Biochemist: A lysine sits third from the end of our target, a putative Fis-like DNA-binding protein, offering both a positive charge and a long aliphatic stem. The binder is an antibody Fv, with heavy (HC) and light (LC) chains each numbered sequentially.

The target is: MNRRIRLNGSNEIGRSVEKSLDEYFRKLDGEPAHNVYEMVIGHVERALLSSIMERAGHNQTHAADMLGMNRNTLRAKLVKYKLA

The starting antibody is: VH: EVQLVESGGGLVQPGGSLRLSCAASGFIFSLFLMNWVRQAPGKGLEWVGEIHGSADGGTTHYAESVKGRFTISRDDSKNSLYLQMNSLKTEDTAVYYCARAPLPWATNPDDPYTRMPWGQGTTVTVSS VL: DIVMTQTPLSLSVTPGQPASISCKSSQSLDDEIAALILNWVLQKPGQSPQRLIYEVSKRDSGVPDRFSGSGSGTDFTLKISRVEAEDVGVYYCMQSLLTSTFGQGTKLEIK

A model of the two together, with the target as the first chain:
């Protein structure tokens, strides 16, 4: 229930993304970066959906309500990420 | 450039064990779901199983024909995928391929992460 | 597991003529699910497999536009509008819902 307020505007989700990007660019070793937006958003979205589905007892309607997402949209994403 | 190189194939007797390796390079291995697929001599492709990326919990799934006998694992520090095969049967004789699944959120067909590269395969022969 | 059944298992085609390969799934797939999981794979002689079509109808990079995929429900089709010598090999349909399964394969040969 505790909400953190950060004076610098950083948050733990943002820091996690920055850390993952640092590692990603380090491993590229001069290769061109590809699809960074989809890579970051895809990993975050999969983790979010997986976590919410578990908390919803794998009830898609309940999870969709918790996410504020259309039920059919959720179902398509779950199949896309192999979470269905 | 992406490379997948299988190794560890050979001749083994029924009831024996063998461990296959797939060495990966040219991409961030830990992000990707990896597959094992096999092809018996003169036969079609048969999916063996998969292992999810470590970031996704490293979950595994198997074909019914190998459940309980085969185990898929990965070592991200070595960029390596493994297939431990136990209680081998003559029906397990095949060329074994590793293959990288595309990232499910990669939508541009020209993006390397949309592609599904395959290794060259390693041959397992199970016979007396 | 979802069983994928291909017909024909072998196809001999005169160059320049069309070819059509059918794939049927043991479970009905609604259009949204099929559009995520239904692929076609080609294995040319002496080569590793390579994906041709994903999401029922999308061509992979470098795949000529003479290849087209379609279908819904249980019935899916790969068409080649004008077969060329380089098209020889074995074609597989594949589903990848939770587990993955291949069809039996269709061997395409030139007459």
């Amino acid at each position: 229930m505790n909400r953190r307020i950060r004076l610098n505007g950083s948050n733990e989700i943002g820091r996690s993304v920055e850390k993952s990007l640092d590692e990603y660019f380090r491993k590229l070793d001069g290769e061109p970066a590809h699809n960074v937006y989809e890579m970051v958003i895809g990993h975050v979205e999969r983790a979010l959906l997986s976590s919410i589905m578990e908390r919803a007892g794998h009830n898609q309607t309940h999870a969709a309500d918790m996410l504020g997402m259309n039920r059919n949209t959720l179902r398509a994403k779950l199949v896309k990420y192999k979470l269905a | 450039e992406v490379q997948l190189v299988e190794s560890g194939g050979g001749l083994v007797q029924p009831g024996g064990s063998l461990r296959l390796s797939c060495a990966a390079s040219g991409f961030i291995f830990s992000l990707f779901l990896m597959n094992w697929v096999r092809q018996a001599p003169g036969k079609g492709l048969e999916w063996v199983g998969e292992i999810h990326g470590s970031a996704d919990g490293g979950t595994t799934h198997y074909a019914e024909s190998v459940k309980g006998r085969f185990t898929i694992s990965r070592d991200d520090s070595k960029n390596s995928l493994y297939l431990q095969m136990n209680s081998l049967k003559t029906e397990d004789t095949a060329v074994y391929y590793c293959a990288r699944a595309p990232l499910p959120w990669a939508t541009n067909p020209d993006d390397p992460y949309t592609r599904m590269p395959w290794g060259q395969g390693t041959t397992v022969t199970v016979s007396s | 597991d979802i069983v994928m059944t291909q017909t024909p298992l072998s196809l001999s085609v005169t160059p320049g003529q069309p070819a059509s390969i059918s794939c049927k799934s043991s479970q009905s797939l609604d259009d949204e699910i099929a559009a995520l999981i239904l692929n076609w794979v080609l294995q040319k002689p002496g080569q590793s497999p390579q994906r041709l079509i994903y999401e029922v109808s999308k061509r992979d990079s470098g795949v000529p536009d003479r290849f087209s995929g379609s279908g819904s429900g249980t019935d899916f089709t790969l068409k080649i509008s004008r077969v060329e010598a380089e098209d020889v090999g074995v074609y597989y349909c594949m589903q990848s819902l939770l587990t993955s399964t291949f069809g039996q394969g269709t061997k395409l040969e030139i007459k």

Structural biologist: All structures and binding outcomes here are computational estimates, and none has been measured. The starting antibody has no reliably predicted pose. It is our first reference, the design to beat.

Biochemist: What comes of the first round, HC I28→V with HC H52→L?

Structural biologist: The pair is inferior by the score, so the reference stays. These CDR-H1 and CDR-H2 substitutions leave the pose uncertain, with no dependable contacts to explain the result.

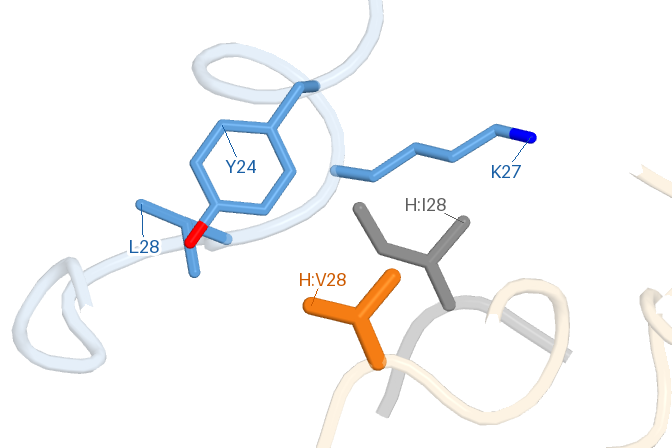
HC I28→V is shown near target Y24, K27 and L28, with the old side chain gray, the new one orange and target residues blue. These views use one predicted model apiece and draw its polar contacts as dashes; a bond that most other predictions lack is treated as absent in the text.

Biochemist: And HC D111→N with LC I33→V?

Structural biologist: The calculation disfavors them. CDR-H3 loses a charge and CDR-L1 a methyl group, but without a credible pose I can't say why that hurts.

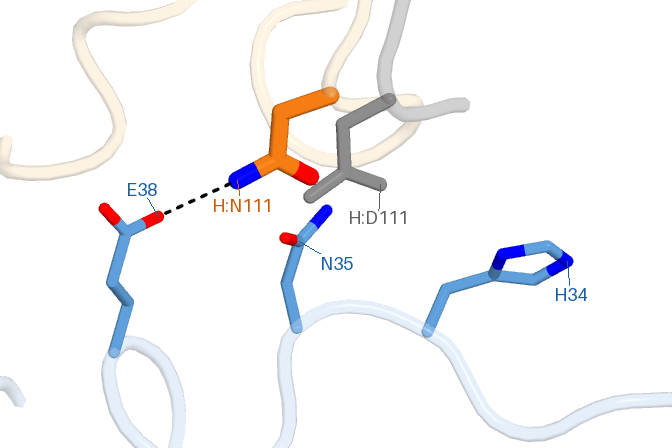
HC D111→N appears with target H34, N35 and E38.

Biochemist: What about HC D56→Y and LC L36→A?

Structural biologist: They are computed to be unfavorable and are dropped. An aromatic ring replaces an acid in CDR-H2 and a CDR-L1 side chain shrinks, but the placement remains too doubtful to interpret.

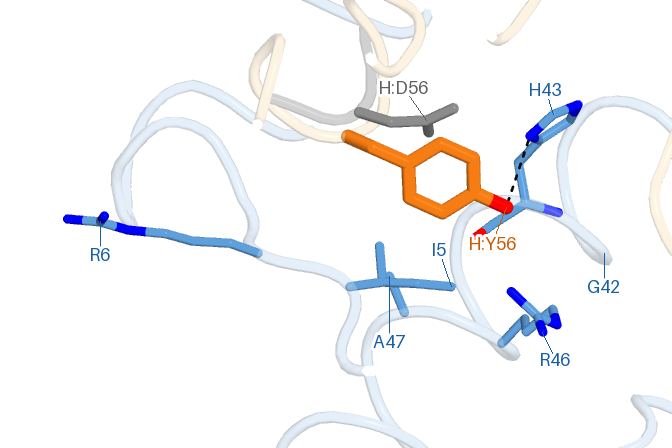
HC D56→Y is shown near target H43 and R46, with the old binder laid onto the new pose.

Biochemist: How do LC S96→T and L97→R fare in CDR-L3?

Structural biologist: They are superior by the score and give us a new reference. A credible pose now emerges. Both new residues make backbone hydrogen bonds with target K82, the lysine you mentioned, and LC R97 rests against target V79. The loop may now fit the target's tail better, though neither substitution can be credited alone.

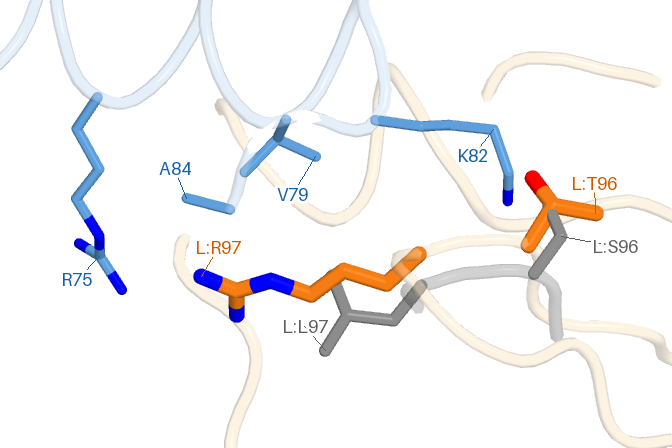
LC S96→T and L97→R are drawn with target R75, V79, K82 and A84.

Biochemist: What happens with HC P104→G and LC L98→I?

Structural biologist: That variant is strongly disfavored by the calculation. In the reference, HC P104 in CDR-H3 lies against target K80 and Y81, and LC L98 against target K82 and A84. Afterwards, no reliable pose remains. Glycine may loosen a loop that proline restrains, or isoleucine's branching may fit poorly.

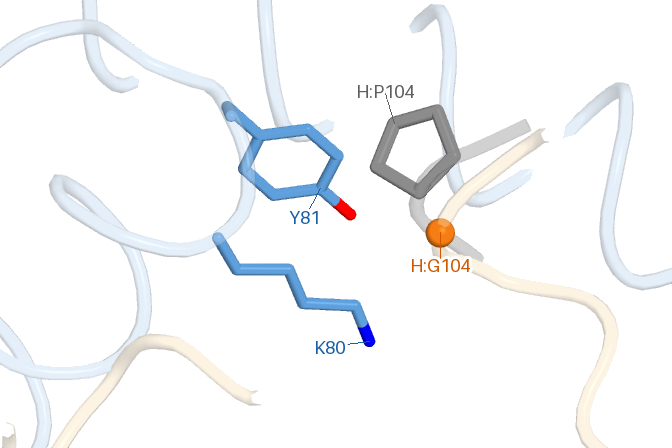
HC P104→G is shown by target K80 and Y81, with the variant laid onto the earlier design's pose.

Biochemist: And HC I28→V with HC S30→D, both in CDR-H1?

Structural biologist: The calculation favors them, and both carry forward. Valine covers target Y24, K27 and L28, as isoleucine does. Where serine only grazes target K27, aspartate lies against it and forms a salt bridge, a plausible source of the gain. HC A55 also picks up contact with target H43. The valine has now appeared in a losing pair and a winning one, so its own effect is unclear.

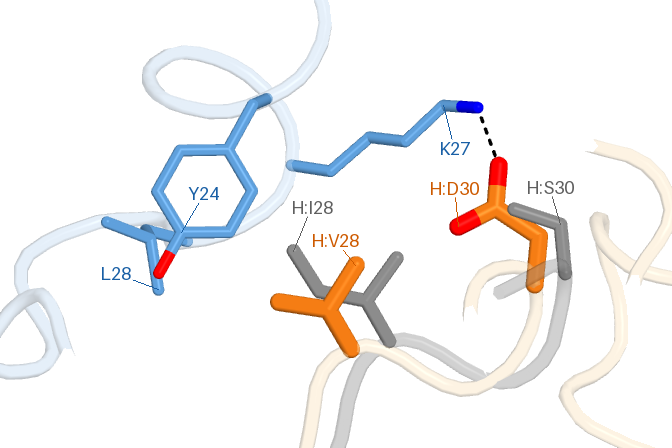
HC I28→V and S30→D appear beside target Y24, K27 and L28.

Biochemist: What do HC A55→V, L103→P and Y113→H do together?

Structural biologist: They are computed to be favorable and join the reference. Their own contacts change little: HC 55 still meets target H43, HC 113 still meets target H34, and HC 103 has no lasting contact either way. Nearby, HC D56 and W105 gain hydrogen bonds to target H43. That tryptophan also reaches target N35, while giving up target Y81 and a hydrogen bond to the backbone of target E38. The benefit may therefore come indirectly, through loop shape.

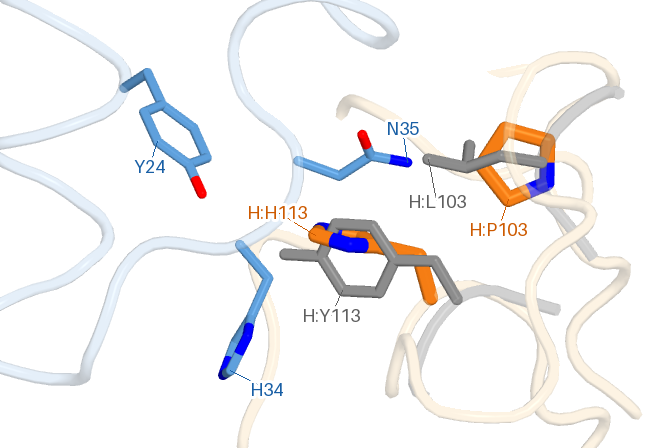
HC Y113→H and L103→P are shown with target Y24, H34 and N35.

Biochemist: How about HC D30→S, V55→S and H113→G?

Structural biologist: Far inferior by the score, so they are discarded. The serines hydrogen-bond to target K27 and H43, replacing a salt bridge and nonpolar contact respectively, and glycine hardly reaches target H34. HC D56 and W105 also lose their hydrogen bonds to target H43. The new polar contacts seem to be poor compensation.

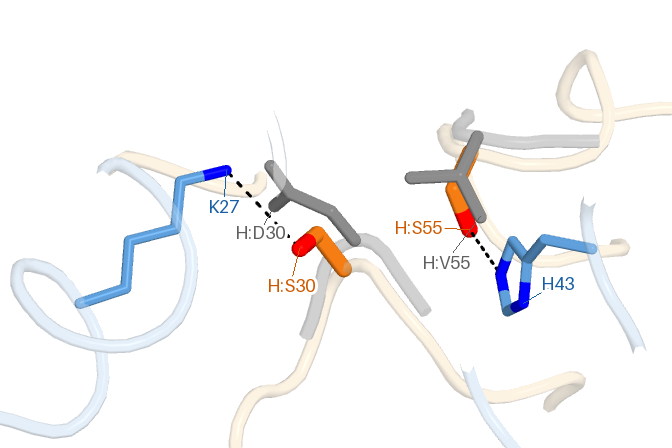
HC D30→S and V55→S are drawn with target K27 and H43.

Biochemist: What follows from HC V28→Y, HC P104→Y and LC L98→W?

Structural biologist: The set is disfavored by the calculation. The aromatics reach further: HC Y28 adds target E23, LC W98 adds target L83, and HC Y104 keeps target Y81 while trading K80 for R46 and K82. However, the hydrogen bonds from HC H52 to target R46 and from LC R97 to target K82 disappear, and HC D30 ends up near the like-charged target E23. The extra bulk may displace useful polar pairings.

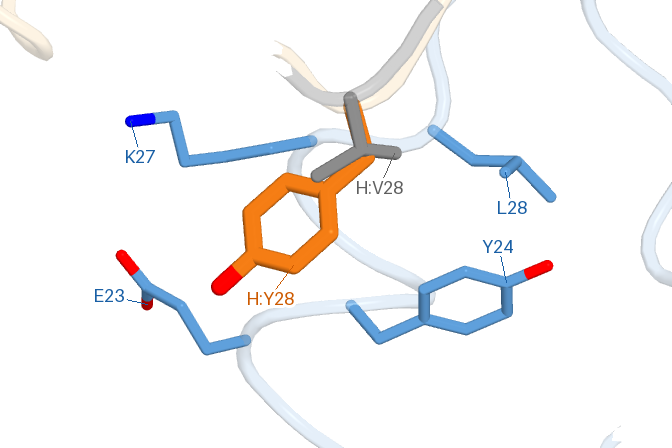
HC V28→Y appears with target E23, Y24, K27 and L28.

Biochemist: And the round with HC L31→I and T114→S?

Structural biologist: It is superior by the score and becomes the reference. Leucine sits against target Y24, M39 and H43, whereas isoleucine only brushes them, and HC 114 makes no persistent contact before or after. The contacts don't explain this gain.

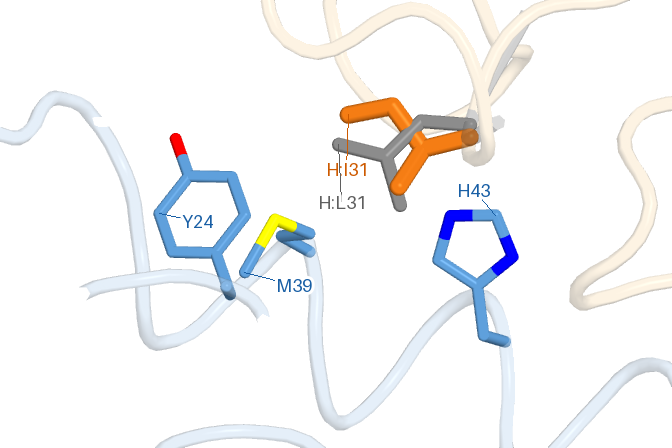
HC L31→I is shown near target Y24, M39 and H43.

Biochemist: What is the verdict on HC D111→G with LC D30→S?

Structural biologist: They are computed to be highly unfavorable. HC D111 lies against target N35 and hydrogen-bonds to it, while glycine scarcely touches it. LC D30 forms a salt bridge with target R75, while serine finds no steady partner. HC W105 also leaves target N35. A new hydrogen bond from HC T107 to target E38 apparently cannot offset these losses.

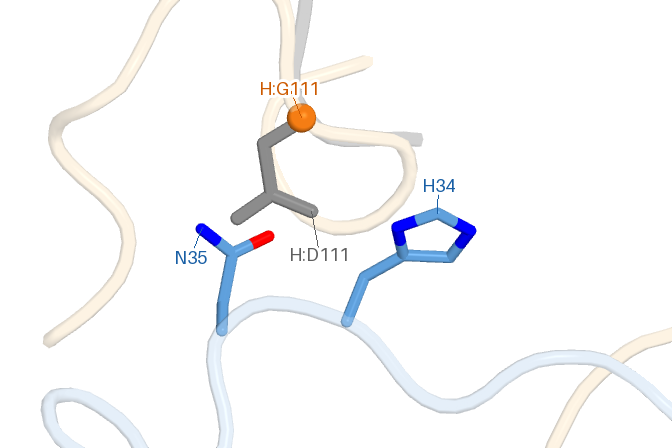
HC D111→G is drawn beside target H34 and N35.

Biochemist: Then what of HC P112→T, LC E32→V and LC T96→W?

Structural biologist: The calculation heavily disfavors them. LC V32 settles against target A76, which the glutamate only skims. But HC 112 loses target H34, and LC W96 leans on target K82 without threonine's backbone hydrogen bond. HC H52 also loses contact with that lysine, and HC W105 with target N35 and H43. Light-chain packing seems to come at the heavy chain's expense.

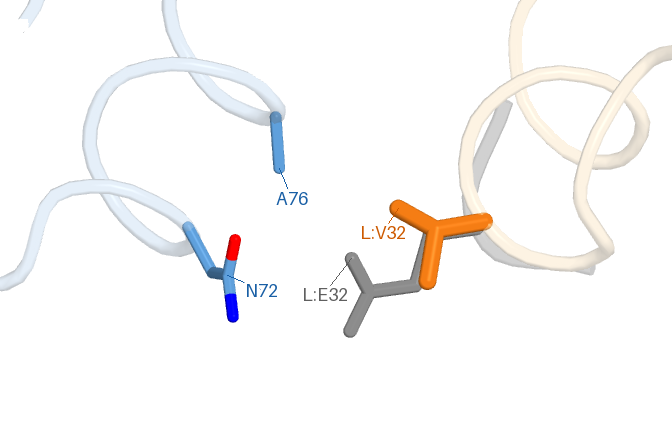
LC E32→V appears with target N72 and A76.

Biochemist: How do HC D30→Q, W105→I and P112→L compare with the reference?

Structural biologist: They are far inferior by the score, and the pose becomes unreliable. In the reference, HC W105 spans target N35, E38, M39, G42 and H43. Isoleucine has neither its broad ring nor its side-chain hydrogen-bond donor. That is a likely cause, but the acid facing target K27 and the proline on target H34 are removed too.

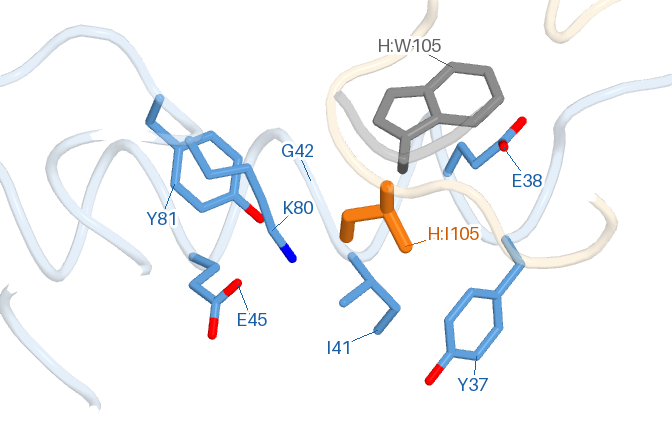
HC W105→I is shown with target residues including E38, G42 and Y81.

Biochemist: What about HC I31→Y, HC H113→G and LC L36→A?

Structural biologist: That combination is computed to be very unfavorable. Tyrosine makes fuller contact with target Y24, M39 and H43 than isoleucine does, but glycine gives up target H34, and alanine loses leucine's contacts with target V79 and K80. HC H52 and D56 also lose their hydrogen bonds to target R46. These losses probably outweigh the additions, which include a salt bridge from LC D31 to target R75.

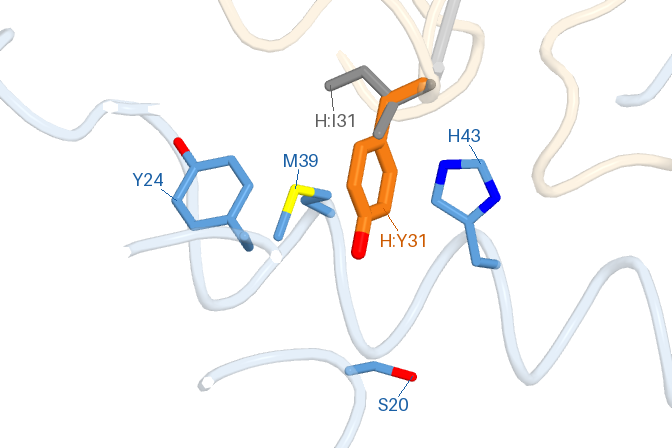
HC I31→Y is drawn with target S20, Y24, M39 and H43.

Biochemist: And HC D30→S, HC H113→Y and LC L29→W?

Structural biologist: They are inferior by the score, and the reference holds. Serine again reduces the salt bridge with target K27 to a hydrogen bond. Tyrosine keeps target H34 and adds a hydrogen bond to target Y24, while LC 29 has no stable contact in either form. HC W105 loses hold of target H43, which may add to the cost despite some new light-chain packing.

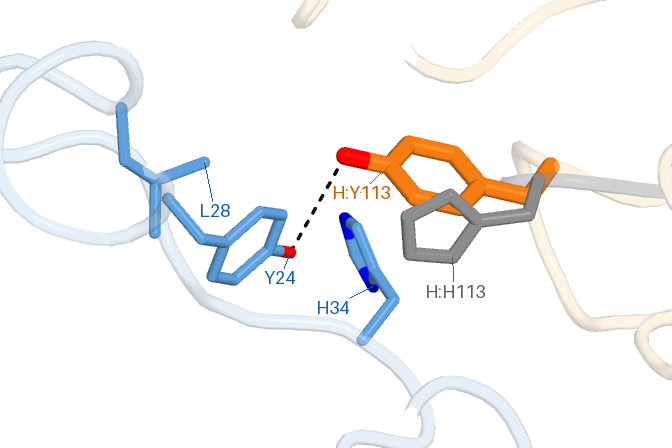
HC H113→Y appears near target Y24, L28 and H34.

Biochemist: Which design is best overall?

Structural biologist: The one carrying HC I28→V, S30→D, L31→I, A55→V, L103→P, Y113→H and T114→S, plus LC S96→T and L97→R. It is far superior to the start by the score, although its predicted interface is only moderately confident.

Its sequence is: VH: EVQLVESGGGLVQPGGSLRLSCAASGFVFDIFLMNWVRQAPGKGLEWVGEIHGSVDGGTTHYAESVKGRFTISRDDSKNSLYLQMNSLKTEDTAVYYCARAPPPWATNPDDPHSRMPWGQGTTVTVSS VL: DIVMTQTPLSLSVTPGQPASISCKSSQSLDDEIAALILNWVLQKPGQSPQRLIYEVSKRDSGVPDRFSGSGSGTDFTLKISRVEAEDVGVYYCMQTRLTSTFGQGTKLEIK

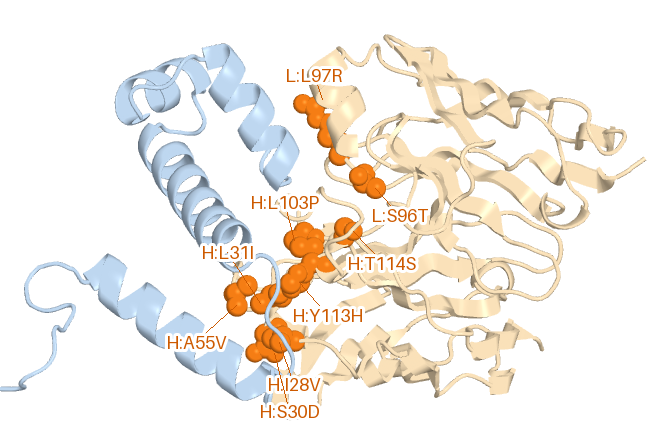
The final complex is shown with the target pale blue, the binder pale orange and side chains that differ from the start as orange spheres.

Biochemist: So what does this target want from a binder?

Structural biologist: The predictions favor surrounding target K82, with backbone hydrogen bonds from LC T96, R97 and L98, a salt bridge from HC E50, and packing from HC L33 and H52. They also favor acids at HC 30 for target K27, LC 30 for target R75 and HC 111 for target N35, with HC H52 and D56 hydrogen-bonding to target R46.

For packing, the preferred design lays HC W105 across the target helix from E38 to H43, HC P104 on target K80 and Y81, and HC P112 and H113 on target H34. Aliphatic side chains complete it: HC V28 by target Y24 and L28, HC V55 by target H43, and LC I33 and L36 by target V79.

Since the substitutions come in groups, each single preference is an inference. Still, the calculation argues against neutralizing those acids, putting glycine at CDR-H3 contact positions, or adding bulky aromatics at the cost of existing hydrogen bonds.